Changing a nanobody at a helical site on a bacterial histidine kinase

A surface rich in alanine gives a binder little to grip, because its side chains are short and cannot form hydrogen bonds. This largely helical site on a bacterial histidine kinase posed that problem. Its alanines lay among larger nonpolar residues, exposed backbone groups and a few charges, so a partner had to cover greasy surface while satisfying the polar groups it buried.

Target sequence, possibly a single domain of the protein: MSDFSGRNPAIILVEDEPDILIILHRLMRDLTGGYDIITVNSGADALAQIALRRVPLVITDYNMPGMNGLQLAAAIKETSPDTSVVMITAYATPELEKRAREQRIDYYLPKPFPLDRLEQIVRDVLRK

Starting nanobody (VHH): EVQLVESGGGLVQAGGSLRLSCVASGITIKKHYMAWYRQPPGNERDWVATIYKGLPEEADSVKGRFTVSRDNAKNTLYLQMNSLEPEDTATYYCWDGKNRIWGQGTLVTVSS

Modelled complex:
Amino acid sequence: MSDFSGRNPAIILVEDEPDILIILHRLMRDLTGGYDIITVNSGADALAQIALRRVPLVITDYNMPGMNGLQLAAAIKETSPDTSVVMITAYATPELEKRAREQRIDYYLPKPFPLDRLEQIVRDVLRK
Amino acid sequence: EVQLVESGGGLVQAGGSLRLSCVASGITIKKHYMAWYRQPPGNERDWVATIYKGLPEEADSVKGRFTVSRDNAKNTLYLQMNSLEPEDTATYYCWDGKNRIWGQGTLVTVSS
């Protein structure tokens, strides 16, 4: 593993999702660990953060311009296999879920999703 | 055994252009997540541009001025830098995301 000195570990949220940010900020008050919450607007920017700092969790949508959520997950698993990936989608289909499993997406959350389910996922990932 | 070597840096006037090269040896970079980062004097290393499986993306601060590309036949990553500004002064590093390997860097100085 590369040395990540000088930067806190981070949770990355691809695209601005206000409800998710509220949950993440609430969780950070309850947890010890000093995680930053970083919002990025592309898969490439998410990958850029992974080169510079420890990133235990990326939360991404499937539908994004350029690199979609499946492509992002594949790139993450190639460069940082210990990073967990949550994919959130309004367009859940059995085929997309199958492809997500094949790409080793750790958690697949169709919208709408229970907010406590996301909280459970974040706690489980950060406990590791 | 894997090595990334950057070149093409130097002193340039504001408004000028440079092309950086990153030659890879010991691996074939064709499908790798490859990126350019830069470290301004006294600052942290920061992202400049990425290319992954033919999909280039540049950071907002350089979009429209810098272009990342790859020549698979030469196993080389490029950064074309146009309309350079003094704020672009930095050591530029090549990154292979698959092997998590940095190059040694090439210094770019942009004078006003």

Residues are numbered sequentially along each chain, with no antibody scheme. However reasonable they look, the structures and binding effects described here were computed, and none was measured.

At the start, the nanobody used both its framework and its three binding loops, CDR1 to CDR3. Framework residues Y37, W47 and W102 together covered target A44, D45, A48, A51 and L52, and nanobody E44 formed a salt bridge with target R7. The loops extended the interface to target M67, A75, E78 and T79. Each round made one change to the best design so far.

1. G97→N, in CDR3, lowered predicted affinity sharply. The glycine had made a hydrogen bond from its backbone to target T79, and with asparagine the nanobody could not be placed reliably. Glycine needs little room and allows unusual backbone angles, so a side chain may have crowded the contact or bent the loop.

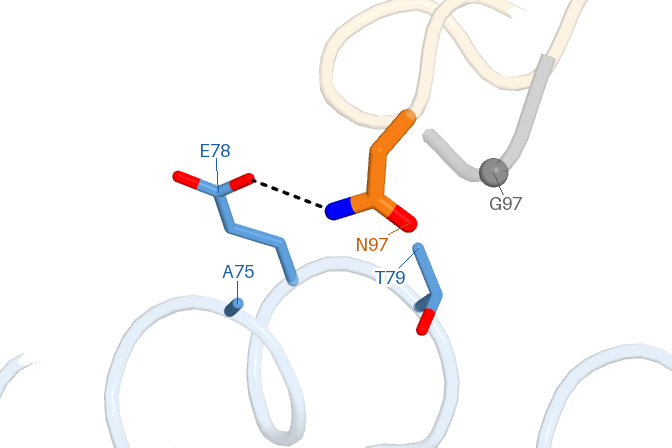
G97→N, with the old residue in gray, the new side chain in orange and target A75, E78 and T79 in blue. Dashes in these pictures mark polar contacts in a single prediction; the description keeps to bonds found in a majority of the models.

2. Y33→G, in CDR1, was expected to reduce affinity greatly. The tyrosine had rested against target L47 and T79 and hydrogen-bonded to the backbone of L47 and A48. Glycine removed both the ring and its polar tip, and no dependable model of the complex emerged.

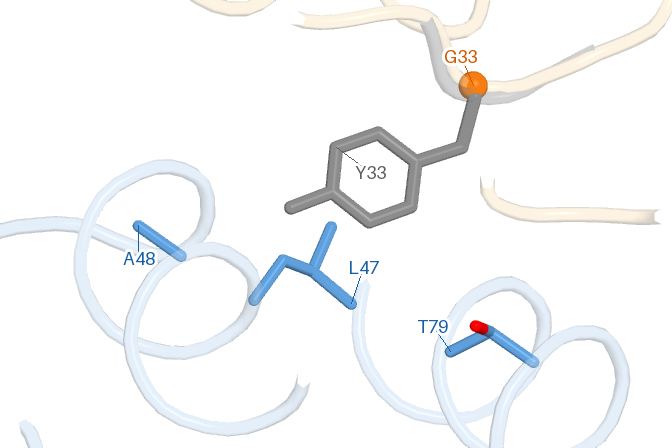
Y33→G overlaid on the earlier pose, with target L47, A48 and T79.

3. G97→L made the nanobody much less likely to bind, by the model. Its position on the target became uncertain, and with it the backbone bond to target T79. A nonpolar side chain did as badly as polar asparagine, which suggested a problem of space or loop shape.

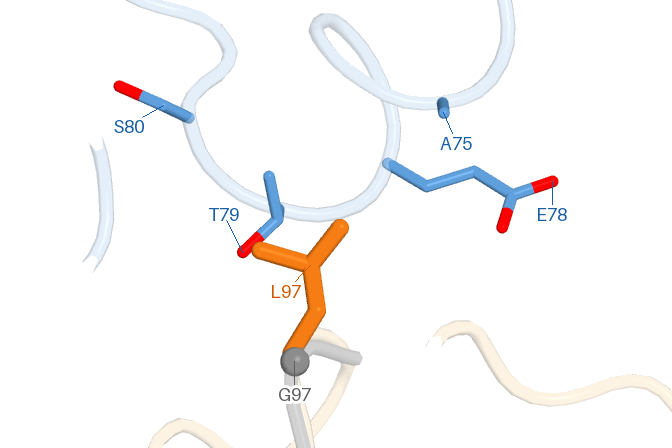
G97→L overlaid on the earlier pose, near target A75, E78, T79 and S80.

4. With R100→S, in CDR3, predicted affinity was far lower. The arginine had hydrogen-bonded to the backbone of target I50 and T79, and also to the T79 side chain. Its guanidinium group can donate several hydrogen bonds at once, whereas serine was probably too short to span these partners. The variant had no well-defined binding mode.

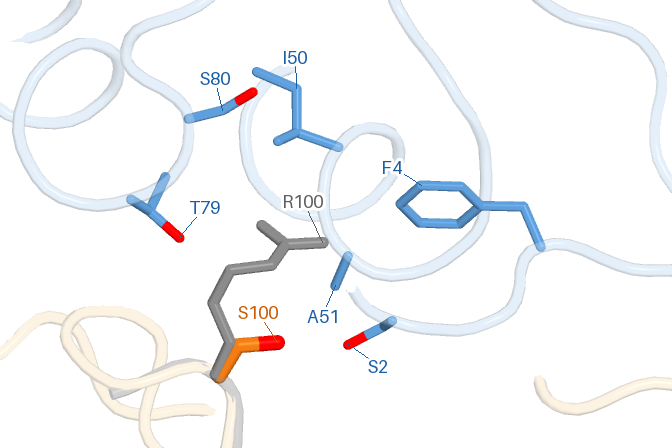
R100→S overlaid on the earlier pose, near target I50, A51, T79 and S80.

5. K98→Y, in CDR3, was expected to reduce affinity. The lysine had only grazed target E78, and the tyrosine merely brushed E78 and T79. Elsewhere, nanobody Y52 gained packing against E78 and nanobody K53 formed a salt bridge with it, so the contacts alone did not explain the decline. Losing a positive charge beside the glutamate was one possible cost.

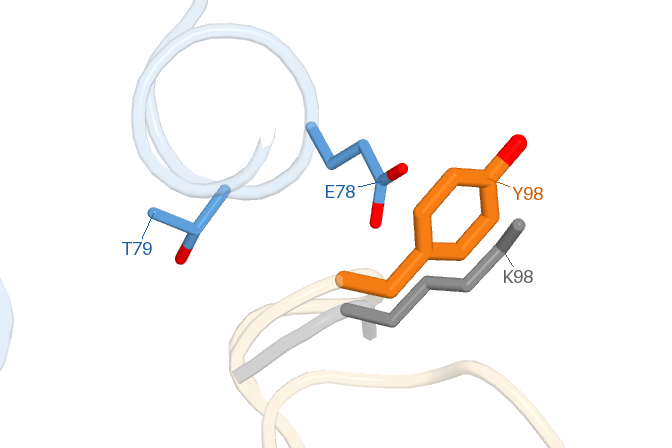
K98→Y beside target E78 and T79.

6. T50→D, in CDR2, brought a large fall in predicted affinity. The threonine had lain against target A44, and the aspartate variant found no convincing placement. An alanine methyl offers nothing to a carboxylate, so the likely penalty was stripping water from a charge without giving it a partner. Repulsion from target D45 may have added to it.

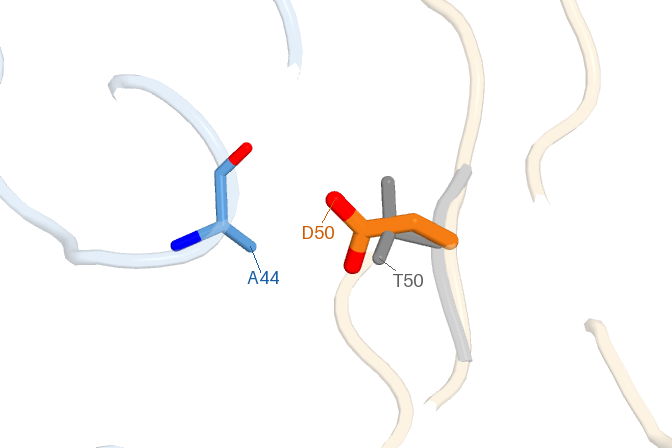
T50→D overlaid on the earlier pose, with target A44.

7. R100→N left the design far less likely to bind, by the model. The arginine's links to target I50 and T79 gave way to an uncertain complex. Asparagine can donate hydrogen bonds, but its neutral amide sits close to the main chain and presumably could not reach the same acceptors.

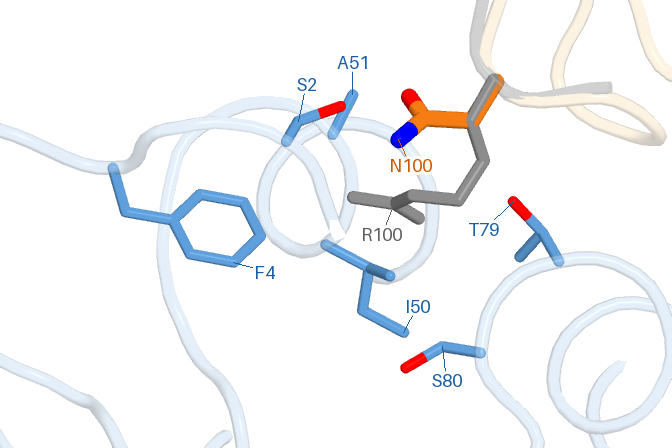
R100→N overlaid on the earlier pose, near target F4, I50 and T79.

8. R100→Q was also expected to reduce affinity severely. Glutamine carries the amide one carbon farther out, yet the model could not settle on a bound arrangement. Bridging target I50 and T79 seemed to take more length, more donors or a positive charge.

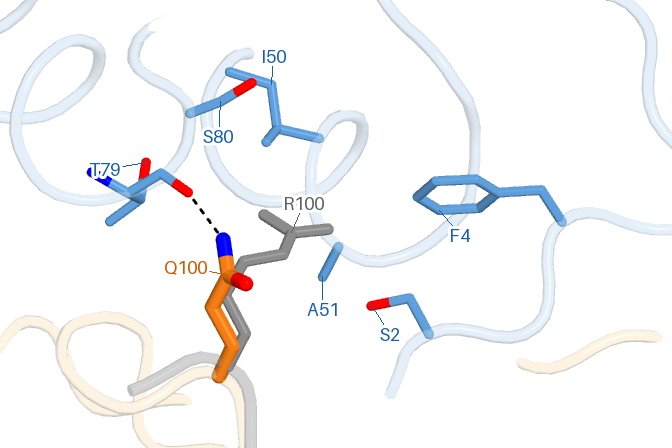
R100→Q among target I50, A51, T79 and S80.

9. After R100→M, predicted affinity was again much lower. Methionine resembles the long, flexible stem of arginine but cannot donate hydrogen bonds to target I50 and T79. No reliable complex resulted, suggesting that nonpolar bulk could not stand in for the charged tip.

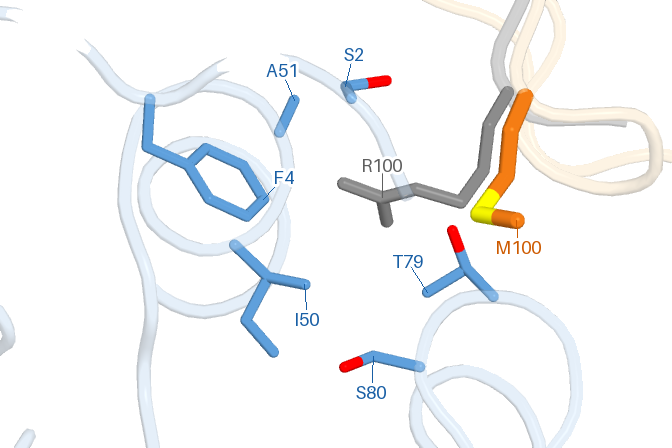
R100→M overlaid on the earlier pose, near target I50, A51 and T79.

10. G97→H made binding much less likely, by the model. Where glycine had brought its backbone up to target T79, the loop now had to house an imidazole ring, and the nanobody's placement was doubtful. The ring's own capacity for hydrogen bonding apparently did not repay the room it required.

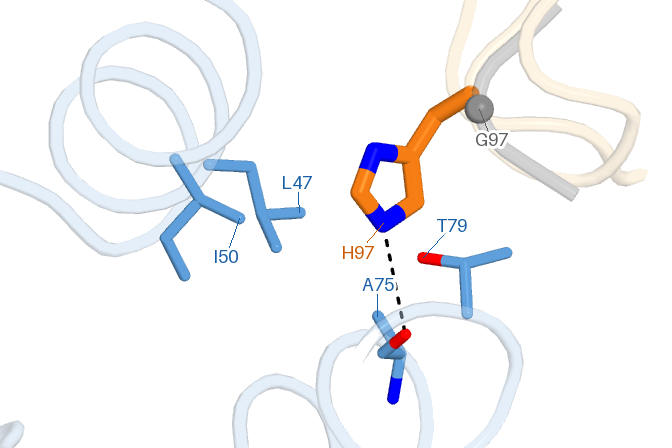
G97→H with target L47, I50, A75 and T79.

11. Y52→G, in CDR2, lowered predicted affinity. The tyrosine had covered target M67 and A75 and hydrogen-bonded to E78, while glycine kept no lasting contact. Nanobody Y33 also lost its bonds to the backbone of target L47 and A48, and the backbone of nanobody R45 lost its bond to target R7. New packing of nanobody Y33 on target A75, and of nanobody K98 on target E78, seemingly could not make up for these losses.

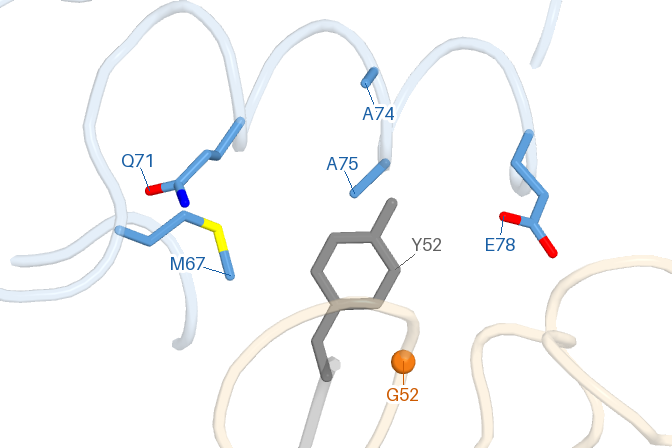
Y52→G facing target M67, Q71, A74, A75 and E78.

12. G97→S was expected to reduce affinity steeply. Serine is among the smallest steps up from glycine, and even so the model gave no trustworthy complex. Together with asparagine, leucine and histidine, it suggested that the backbone contact with target T79 depended on having no side chain here, whether for space or for flexibility.

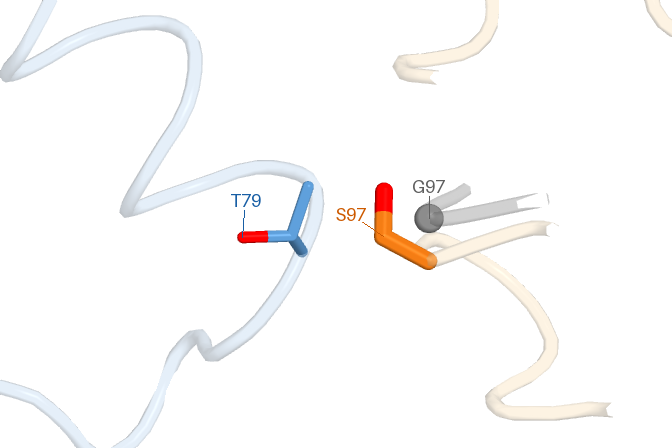
G97→S next to target T79.

13. R100→V gave a far lower predicted affinity. Valine is short and branched, and its side chain has no donor to replace the arginine's bonds to target I50 and T79. The binding geometry was left unresolved, as it had been with the longer nonpolar methionine.

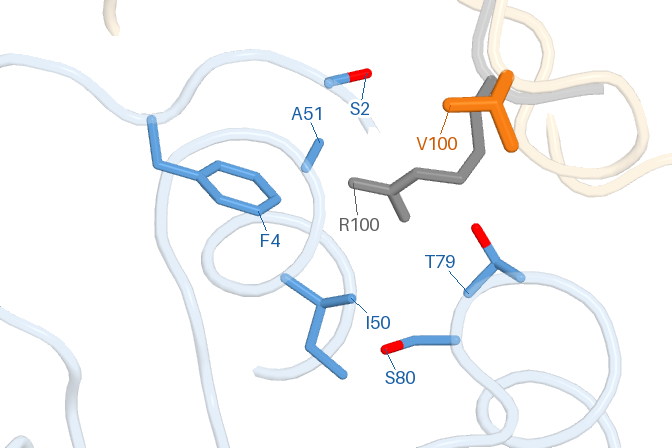
R100→V overlaid on the earlier pose, near target I50, T79 and S80.

14. With Y33→E, the nanobody was much less likely to bind, by the model, and had no clear position on the target. Glutamate lacks the flat ring that had met target L47 and T79, and its carboxylate cannot donate a hydrogen bond to a backbone carbonyl. Taken with the glycine result, this pointed to a need for a large, uncharged side chain.

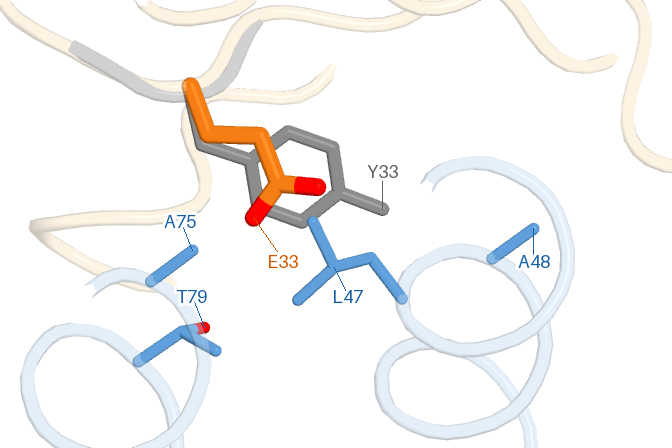
Y33→E overlaid on the earlier pose, with target L47, A48, A75 and T79.

15. R100→P caused a large drop in predicted affinity. Proline removed the donors that had reached target I50 and T79, and no credible binding mode remained. Its ring may also have distorted CDR3, although loss of the guanidinium was the simplest explanation for all the replacements tried here. The starting nanobody was still the best design so far.

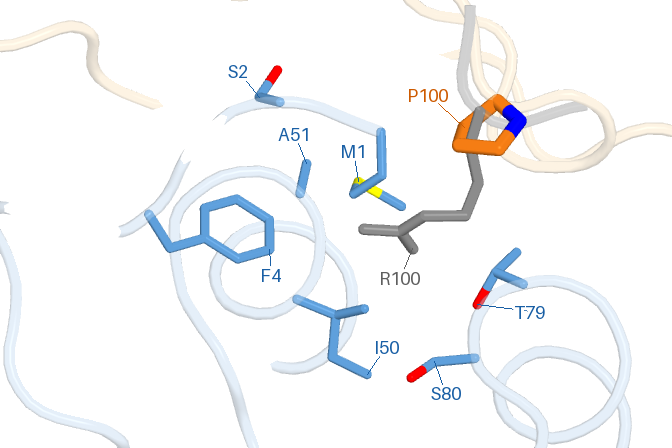
R100→P among target F4, I50, A51, T79 and S80.

16. K98→R was expected to enhance affinity, and the variant became the best design so far. Lysine had hardly met target E78, whereas arginine lay against it, and nanobody Y52 now did too. Arginine keeps the positive charge but spreads it over a broader group with longer reach, which may have suited the glutamate better than lysine or neutral tyrosine. The gain came even though nanobody Y33 lost its bonds to the backbone of target L47 and A48, and nanobody W47 lost its packing against target D45.

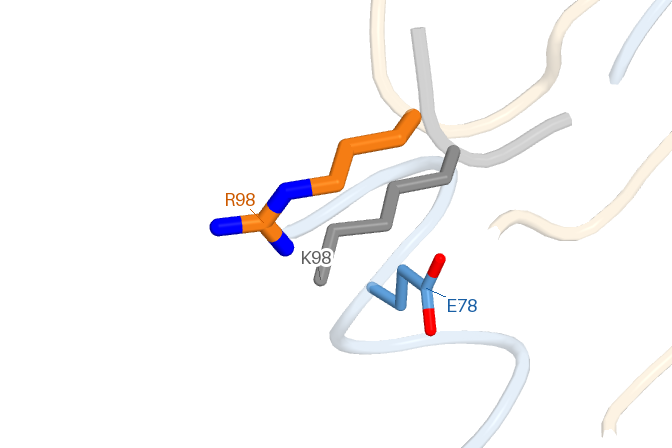
K98→R beside target E78.

17. W95→R, made in CDR3 of the design carrying R98, lowered predicted affinity drastically. The tryptophan had pressed against target A51, and the variant could not be positioned with any certainty. A broad indole ring covers an alanine methyl well, while arginine probably put a flexible, charged group on a nonpolar patch. W95 was retained.

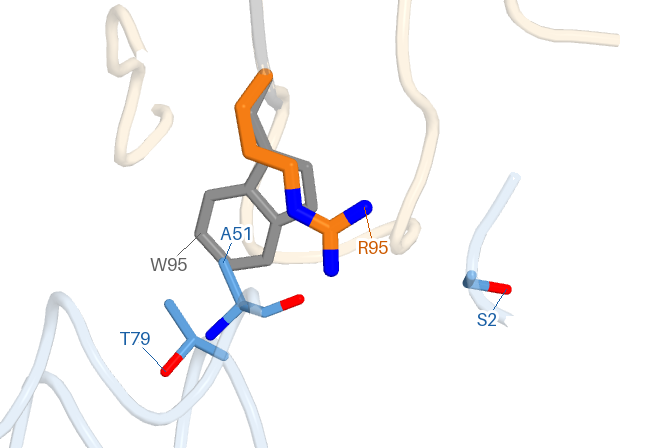
W95→R overlaid on the earlier pose, with target S2, A51 and T79.

18. Y52→W made the nanobody more likely to bind, by the model, and was carried forward with R98. In the preceding design, the tyrosine had lain against target A75 and E78 and hydrogen-bonded to E78. Tryptophan kept a hydrogen bond to E78 and spread across target M67, A74 and A75. Nanobody W95 also gained packing against target T79, and nanobody R98 formed a salt bridge with E78. Since glycine had done worse than tyrosine and tryptophan did better, the position appeared to reward a wide aromatic face bearing a donor.

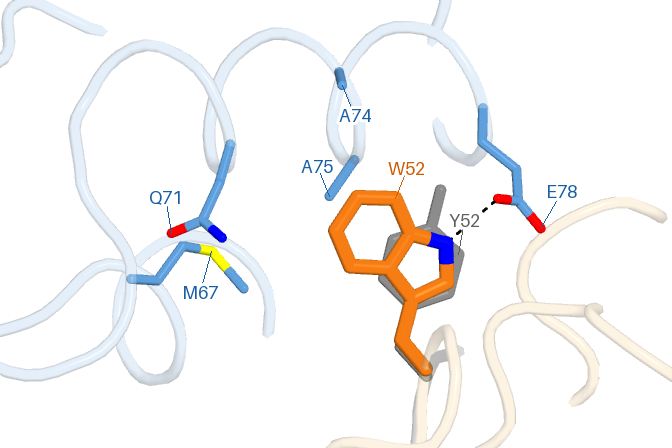
Y52→W facing target M67, Q71, A74, A75 and E78.

19. H32→R, in CDR1, left predicted affinity essentially unchanged and was not kept. Histidine and arginine both only skimmed target E78, and new packing of nanobody R100 against target I50 brought no clear benefit. An extra positive charge near the glutamate seemed to add little when it did not engage it closely.

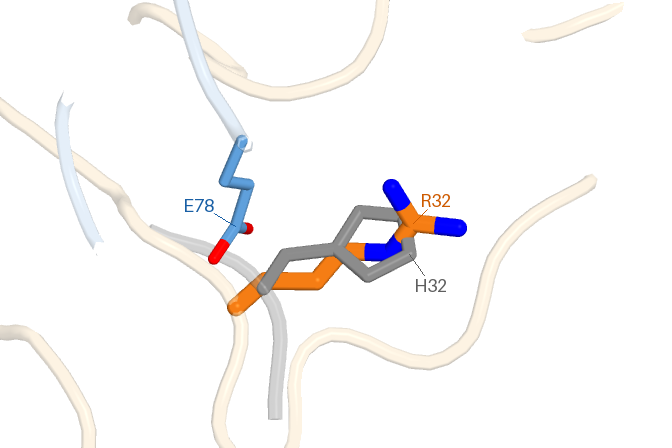
H32→R beside target E78.

The best design overall was K98→R/Y52→W, with a confidently modelled interface and a predicted affinity far higher than that of the starting nanobody.

Final sequence: EVQLVESGGGLVQAGGSLRLSCVASGITIKKHYMAWYRQPPGNERDWVATIWKGLPEEADSVKGRFTVSRDNAKNTLYLQMNSLEPEDTATYYCWDGRNRIWGQGTLVTVSS

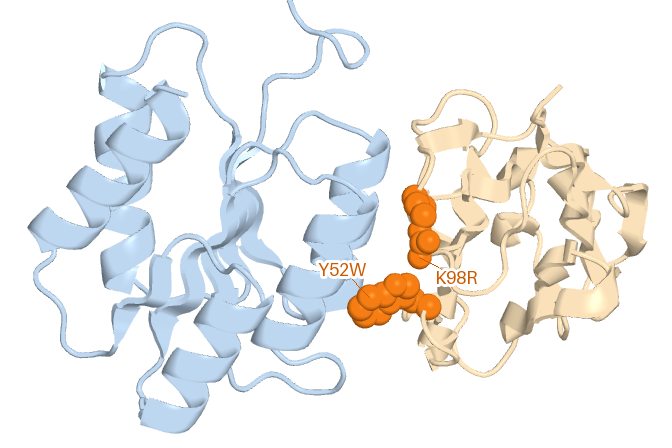
The whole final complex, with the target in pale blue, the nanobody in pale orange and the side chains from K98→R/Y52→W as orange spheres.

The predictions favored aromatic side chains over this target's small nonpolar residues. Nanobody Y33 covered target L47 and T79, W95 covered A51 and T79, and W52 covered M67, A74 and A75 while hydrogen-bonding to E78. Framework Y37, W47 and W102 continued that cover across target A44, A48, A51 and L52, and nanobody E44 paired with target R7, although these framework positions were never varied.

In CDR3, the predictions favored arginine at 100 to bridge the backbone of target I50 and T79, arginine at 98 to pair with target E78, and glycine at 97. They disfavored every side chain tried at nanobody position 97, every replacement tried for R100, tyrosine at 98, and removal of the rings at 33 or 52. They also weighed heavily against the charges tried where the nanobody met nonpolar surface: glutamate at 33, aspartate at 50 and arginine at 95.